Client: The target is bacterial ATP synthase subunit delta: MKGGTAAHRYAKALFGLAQDEHRHREVRVELENLVSLFEGSRELRDTLLTPLHPAAERKSALRAISGGASTSALVQNFVSYLIDQRRLIDFGAIADAYGEFADEAEGMVTAEIVAASPLDDRRKDRLRRALSERTGQEVRLEIEVDPALIGGAVAKVGDLVFDGSLRTQLGQLRAALTGTGTSVTKGS

The starting minibinder is: SQVEKRHYGNMRKLVMGDIDAIAPKNEEIAQRLIDLMAELKAKIEEIKKKYKDDPEAQESELIKLFIAMYVKRQAILDEYAEILANQ

Structure prediction before any mutation:
């Protein structure tokens, strides 16, 4: 869930601190792990996110789970700070915004893939490399399987849309660059 | 700004409470907390001056500063707790 301008400011602040320590990748993983914990436990959400509990009690619950989750001091203090600012409800949006800053810093773009069937690791690697060559950027794949999709797969990288068979995707890249053979559709 | 007033007020309450509790038992730790507050005030003014014409950047930099000071405060408190545990 994406947050508003405040979530981006908290995420930018944390990202800057994490970069100063050369740990922004590790911090991203820690945030993702905490999001998963909050989503997977109603008791934890009720304890930490509900304003009915005192800040001290909520901080104690945080410390207890942080030991088990191997959460760094930076992230533990960040979450404790959000509790004191009454912003912990925005944690999911903050983590999403942090991921955006981390992707930008690594020169990475996300390719949104919708495929008719699951892709094995070999095909994923080929697709990632093909898309990286086409875009000139390192690509992270986000794959969704939609069995109702008619024909191979659709890939979207920023504003560019690639509509083609994954079986022939590597063989069609040269054709697509010259504007022949492979269907290339701008997103709408 | 409203962000500055709220965040500073919260931090001041926390740190002054720590100082009052610690000073009778450990002046060195208390002095480090006093110095932390002086550093915070100085850096707030630097950020306000540097980002006078960019309120969005100013707010982001102030939040970064308050989180950094919160981390430093906790590190000082953790050191004090370890001193007490070893007595």

Consultant: Nothing here comes from an assay; all structures and effects on binding are a model's predictions.

Client: The binder's E56, in helix 3, has no steady target contact. True or false: E56→Y strengthens binding.

Consultant: False; predicted binding is essentially unchanged. Tyrosine finds no lasting partner either, and the starting design remains the baseline.

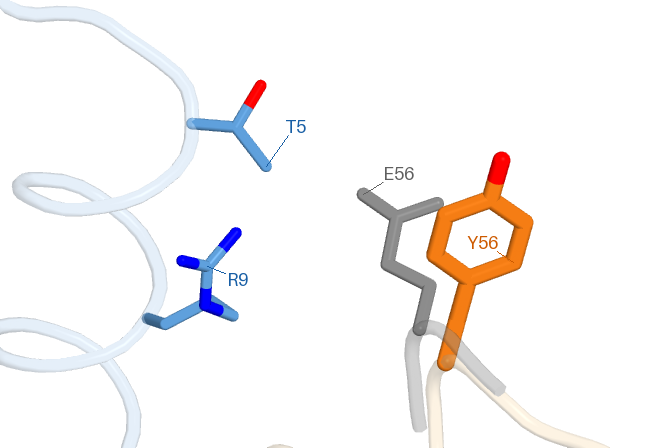
E56→Y near target T5 and R9, with the old side chain gray, the new one orange and target residues blue. These views use one predicted model apiece and draw its polar contacts as dashes; the description keeps to bonds found in a majority of the models.

Client: Binder Q74 rests against target N77. Q74→M would impair recognition. True?

Consultant: Not true; predicted recognition stays steady. Methionine meets the same residue, with no apparent advantage over the amide, so we keep Q74.

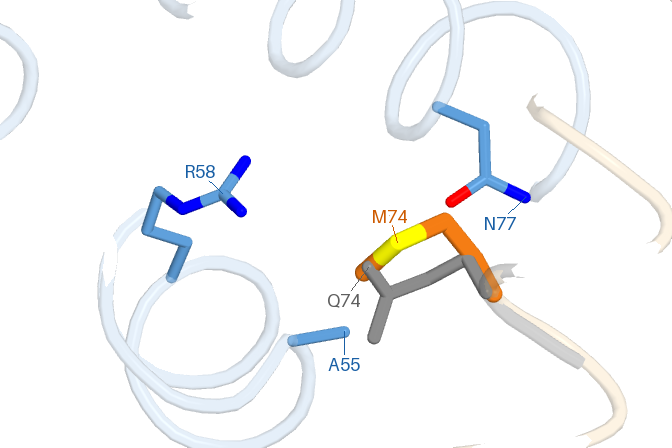
Q74→M with target A55, R58 and N77, the old binder overlaid on the new pose.

Client: I67, in binder helix 3, nestles against target L17, F78 and Y81. Would swapping the baseline for the I67→M candidate improve our hit?

Consultant: No, a predicted setback. Methionine reaches the same residues, so the contacts don't explain it. Perhaps the stiffer, branched isoleucine fits this hydrophobic patch better.

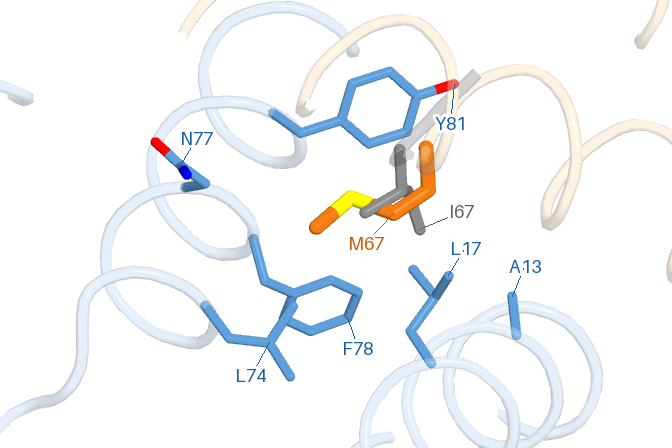
I67→M among target L17, F78 and Y81.

Client: Binder S60 only grazes target R9, K12 and A13. True or false: S60→I strengthens binding.

Consultant: True, predicted binding improves, and this becomes the baseline. Isoleucine settles against those residues, probably using alanine's methyl group and the hydrocarbon stems of arginine and lysine as a nonpolar surface. Binder V71 also gains target L74, although binder K64 loses its salt bridge to target D20.

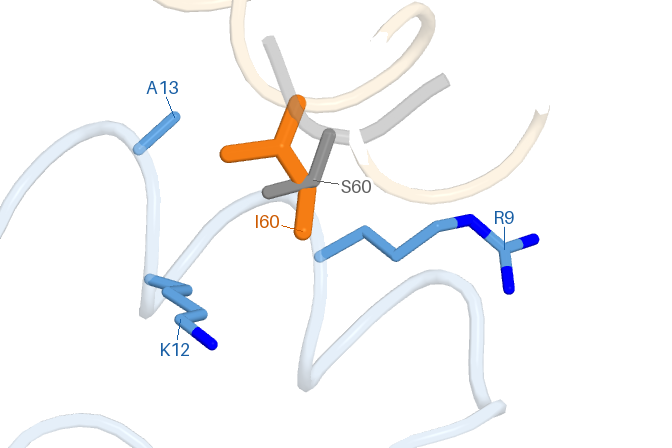
S60→I beside target R9, K12 and A13.

Client: Back at the target's L17, F78 and Y81 patch, I67→K would impair recognition. True?

Consultant: True, predicted recognition is severely impaired. No reliable bound arrangement emerges, plausibly because burying a charge among hydrophobic side chains is costly.

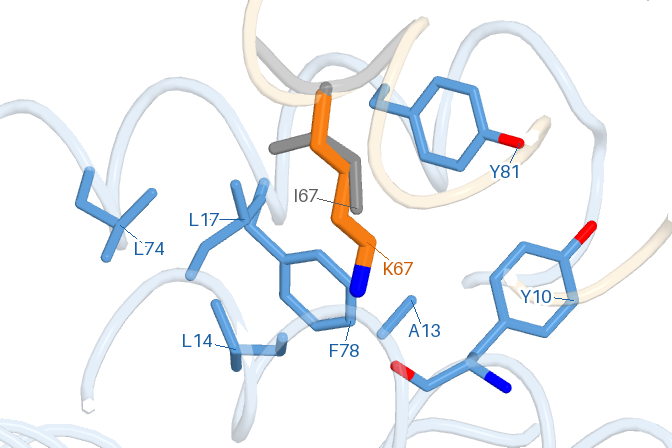
I67→K overlaid on the baseline pose, near target L17, F78 and Y81.

Client: Binder I63 touches target R9, Y10, A13 and Y81. Would the I63→W candidate improve on the baseline?

Consultant: No, it's a modelled step backward. Tryptophan keeps target R9 and Y10 but loses A13 and Y81, while binder I60 loses target R9 and A13. The bulky ring may disturb how helix 3 sits.

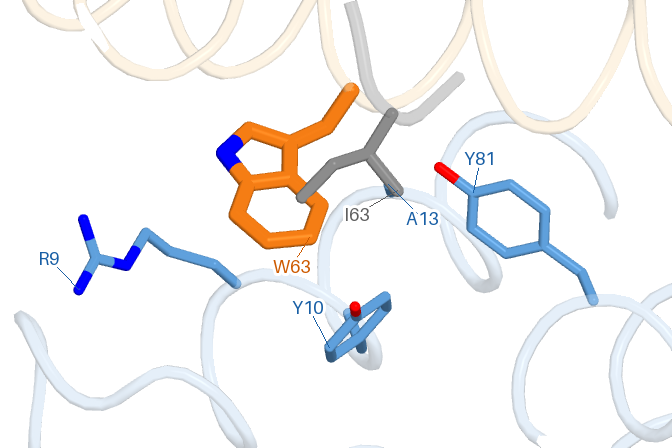
I63→W with target R9, Y10, A13 and Y81.

Client: True or false: I67→S, replacing the isoleucine against target L17, F78 and Y81, strengthens binding.

Consultant: False; predicted binding gets much weaker, and the binder cannot be placed with confidence. Serine is probably too small and polar to cover the patch.

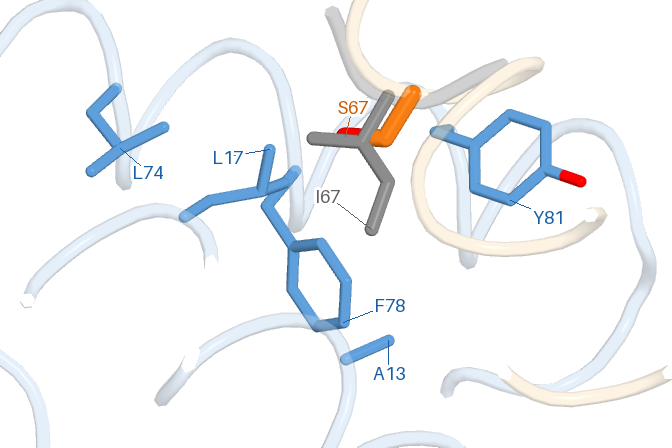
I67→S facing target L17, F78 and Y81.

Client: Binder Y70 lies against target Y81 and D84 and hydrogen-bonds to the latter. Y70→N would impair recognition. True?

Consultant: True, computed recognition suffers. Asparagine bonds to the backbone of target N77 instead, which apparently cannot replace the ring and its reach to D84. Binder R73 also ends up near target K59, a like charge.

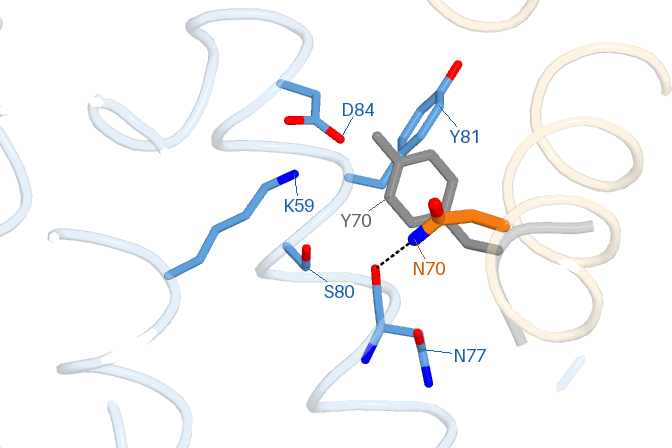
Y70→N with target K59, N77, Y81 and D84.

Client: Binder I60 covers target R9, K12 and A13. Would switching to I60→A improve our hit?

Consultant: No, the prediction is a setback. Alanine retains only target K12, and the return of binder K64's salt bridge doesn't compensate. Like serine, it seems too short to span this surface.

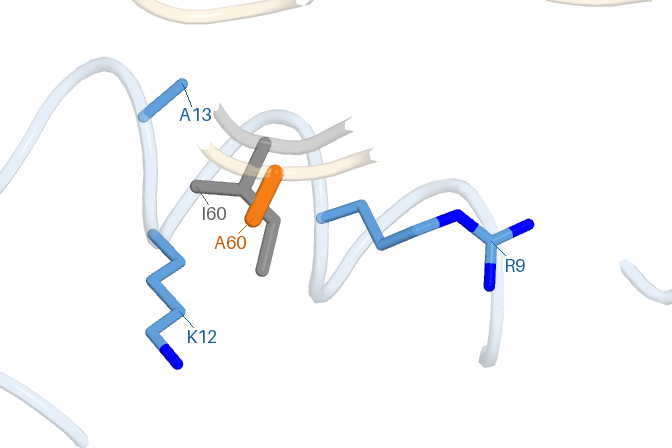
I60→A beside target R9, K12 and A13.

Client: Binder E56 now just brushes target G4. True or false: E56→S strengthens binding.

Consultant: False; expected binding hardly changes, so E56 stays. Serine makes no steady contact, and together with the tyrosine result, this suggests a peripheral position.

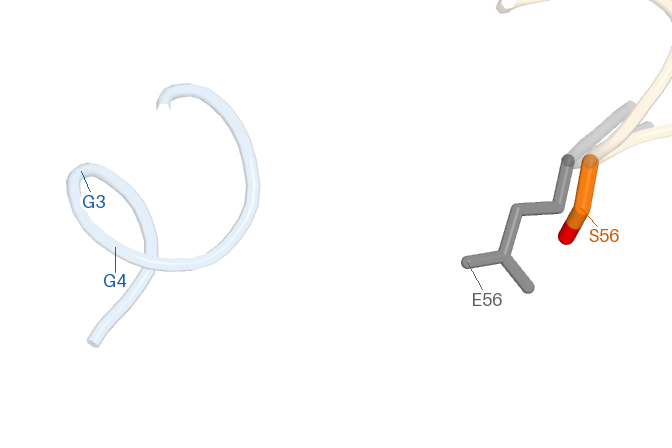
E56→S near target G3 and G4.

Client: Y70→T, replacing the ring that meets target Y81 and D84, would impair recognition. True?

Consultant: True, modelled recognition weakens. Threonine touches target S80 and Y81 but, like asparagine, loses the hydrogen bond to D84. Tyrosine's length and aromatic surface may both matter.

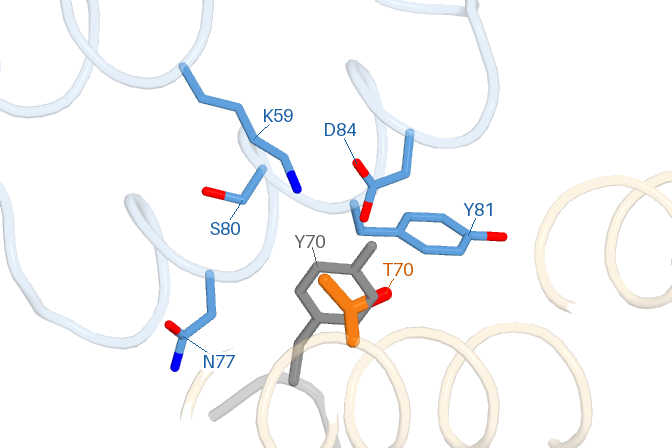
Y70→T with target S80, Y81 and D84.

Client: E79, late in binder helix 3, has no steady target contact. Would the E79→D candidate improve our hit?

Consultant: Yes, a predicted improvement, and it joins S60→I in the baseline. Aspartate makes no steady contact either. Binder Y70 picks up target N77, but the contacts offer no clear explanation.

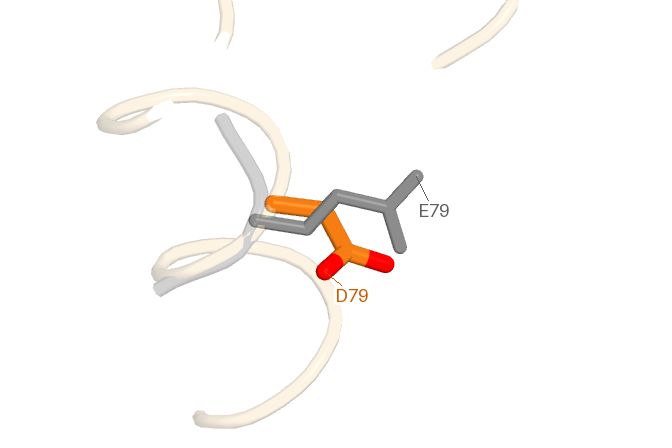
E79→D, with no target residue close enough to draw.

Client: H7, in binder helix 1, leans on target Y81 and Q85 and hydrogen-bonds to both. True or false: H7→W strengthens binding.

Consultant: False; predicted binding is far weaker. Tryptophan touches only target Y81 and forms neither hydrogen bond, while binder N10 loses its bond to the backbone of target D84. The larger ring probably cannot reproduce histidine's polar geometry.

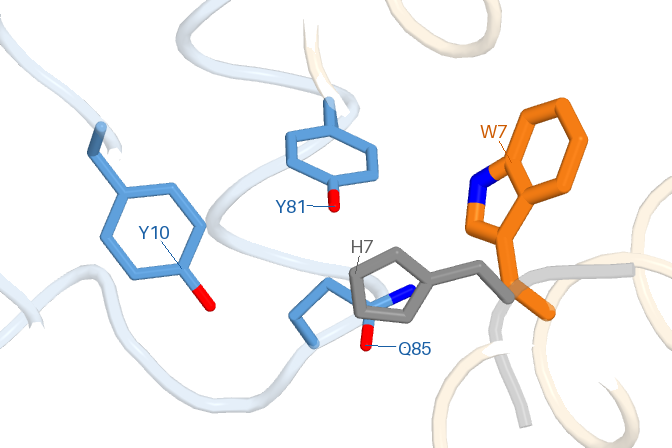
H7→W near target Y10, Y81 and Q85.

Client: H7→Y, replacing that same partner of target Y81 and Q85, would impair recognition. True?

Consultant: True, predicted recognition is impaired, though less than with tryptophan. Tyrosine contacts target Q85 but also loses the hydrogen bonds, suggesting that an aromatic ring alone is insufficient.

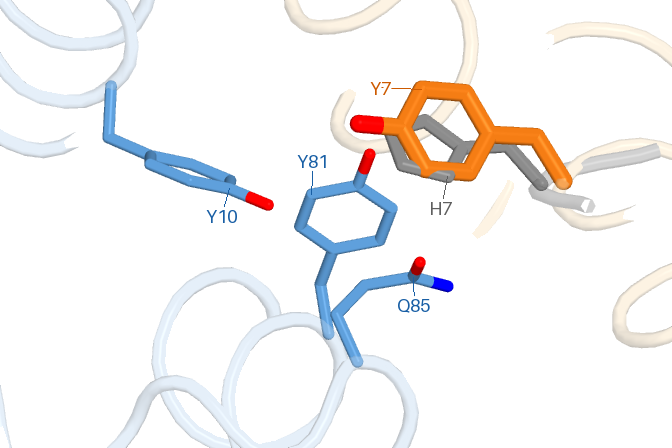
H7→Y near target Y10, Y81 and Q85.

Client: Binder K64 runs along target A13 and L17. Would trading the baseline for K64→I improve our hit?

Consultant: No, a large predicted setback. Isoleucine keeps target A13 but loses L17, and binder I60, I63 and V71 all lose some packing. The salt bridge to target D20 is already absent in the baseline, so lysine's long, flexible stem may be what matters.

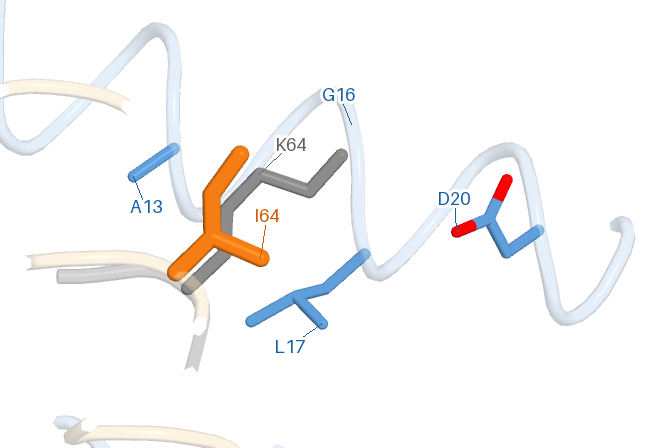
K64→I with target A13, G16, L17 and D20.

Client: Binder A68, in helix 3, has no lasting target contact. True or false: A68→M strengthens binding.

Consultant: True, computed binding improves, and the mutation enters the baseline. Methionine reaches target L17, likely extending the hydrophobic contact made by binder K64 and I67.

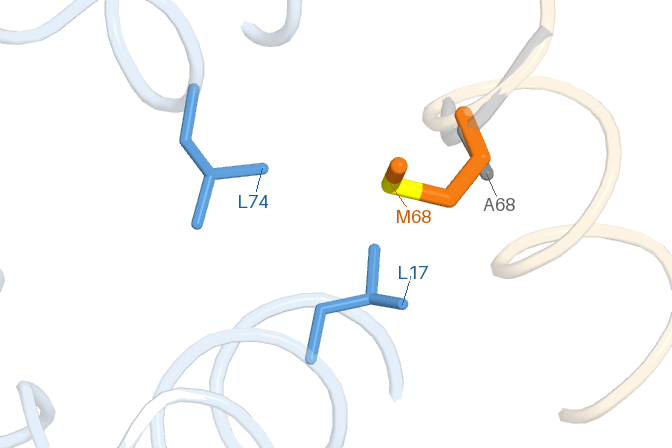
A68→M near target L17 and L74.

Client: Binder I63 still meets target R9, Y10, A13 and Y81. I63→L would impair recognition. True?

Consultant: True, recognition is predicted to decline. Like tryptophan, leucine keeps target R9 and Y10 but loses A13 and Y81. Since it matches isoleucine in size, shape seems to be the issue.

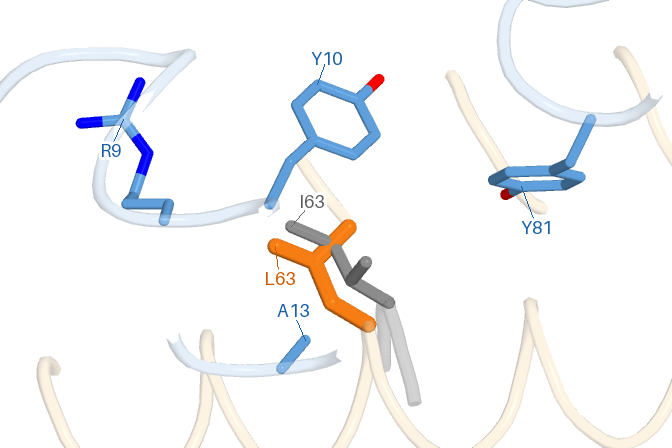
I63→L with target R9, Y10, A13 and Y81.

Client: Would I67→R, where isoleucine sits against target L17, F78 and Y81, improve on the baseline?

Consultant: No, a major predicted setback, with no dependable binding arrangement. As with lysine, a charged side chain probably suits this nonpolar patch poorly.

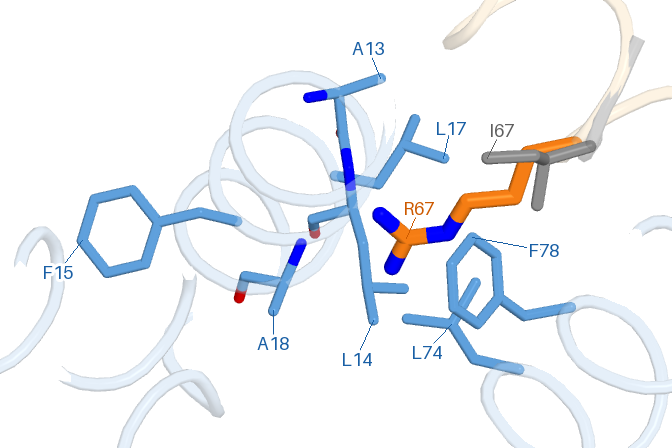
I67→R overlaid on the baseline pose, near target L14, L17, L74 and F78.

Client: Which candidate ranks highest overall?

Consultant: S60→I/A68→M/E79→D, which has a confidently modelled interface and is predicted to bind far better than the start.

Its sequence is: SQVEKRHYGNMRKLVMGDIDAIAPKNEEIAQRLIDLMAELKAKIEEIKKKYKDDPEAQEIELIKLFIMMYVKRQAILDDYAEILANQ

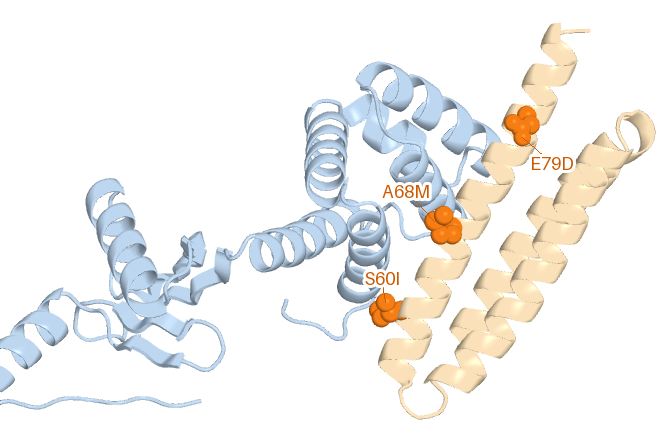
The whole final complex, with the target pale blue, the binder pale orange and side chains that differ from the start as orange spheres.

Client: What does this target want from a binder?

Consultant: The predictions favor a closely fitted hydrophobic face on binder helix 3. Isoleucine is preferred at 67 against target L17, F78 and Y81, at 63 against target R9, Y10, A13 and Y81, and at 60 across target R9, K12 and A13. Long side chains, lysine at 64 and methionine at 68, reach target L17.

Around that core, they favor rings that also hydrogen-bond: binder H7 to target Y81 and Q85, and binder Y70 to target D84. Aspartate at binder position 79 is favored for unclear reasons, while 56 and 74 tolerate the mutations tried.

On the binder, the predictions argue most strongly against charged or small polar residues at 67, tryptophan at 7 and isoleucine at 64. They also disfavor tyrosine at 7, short side chains at 60 or 70, and differently shaped hydrophobic residues at 63 or 67.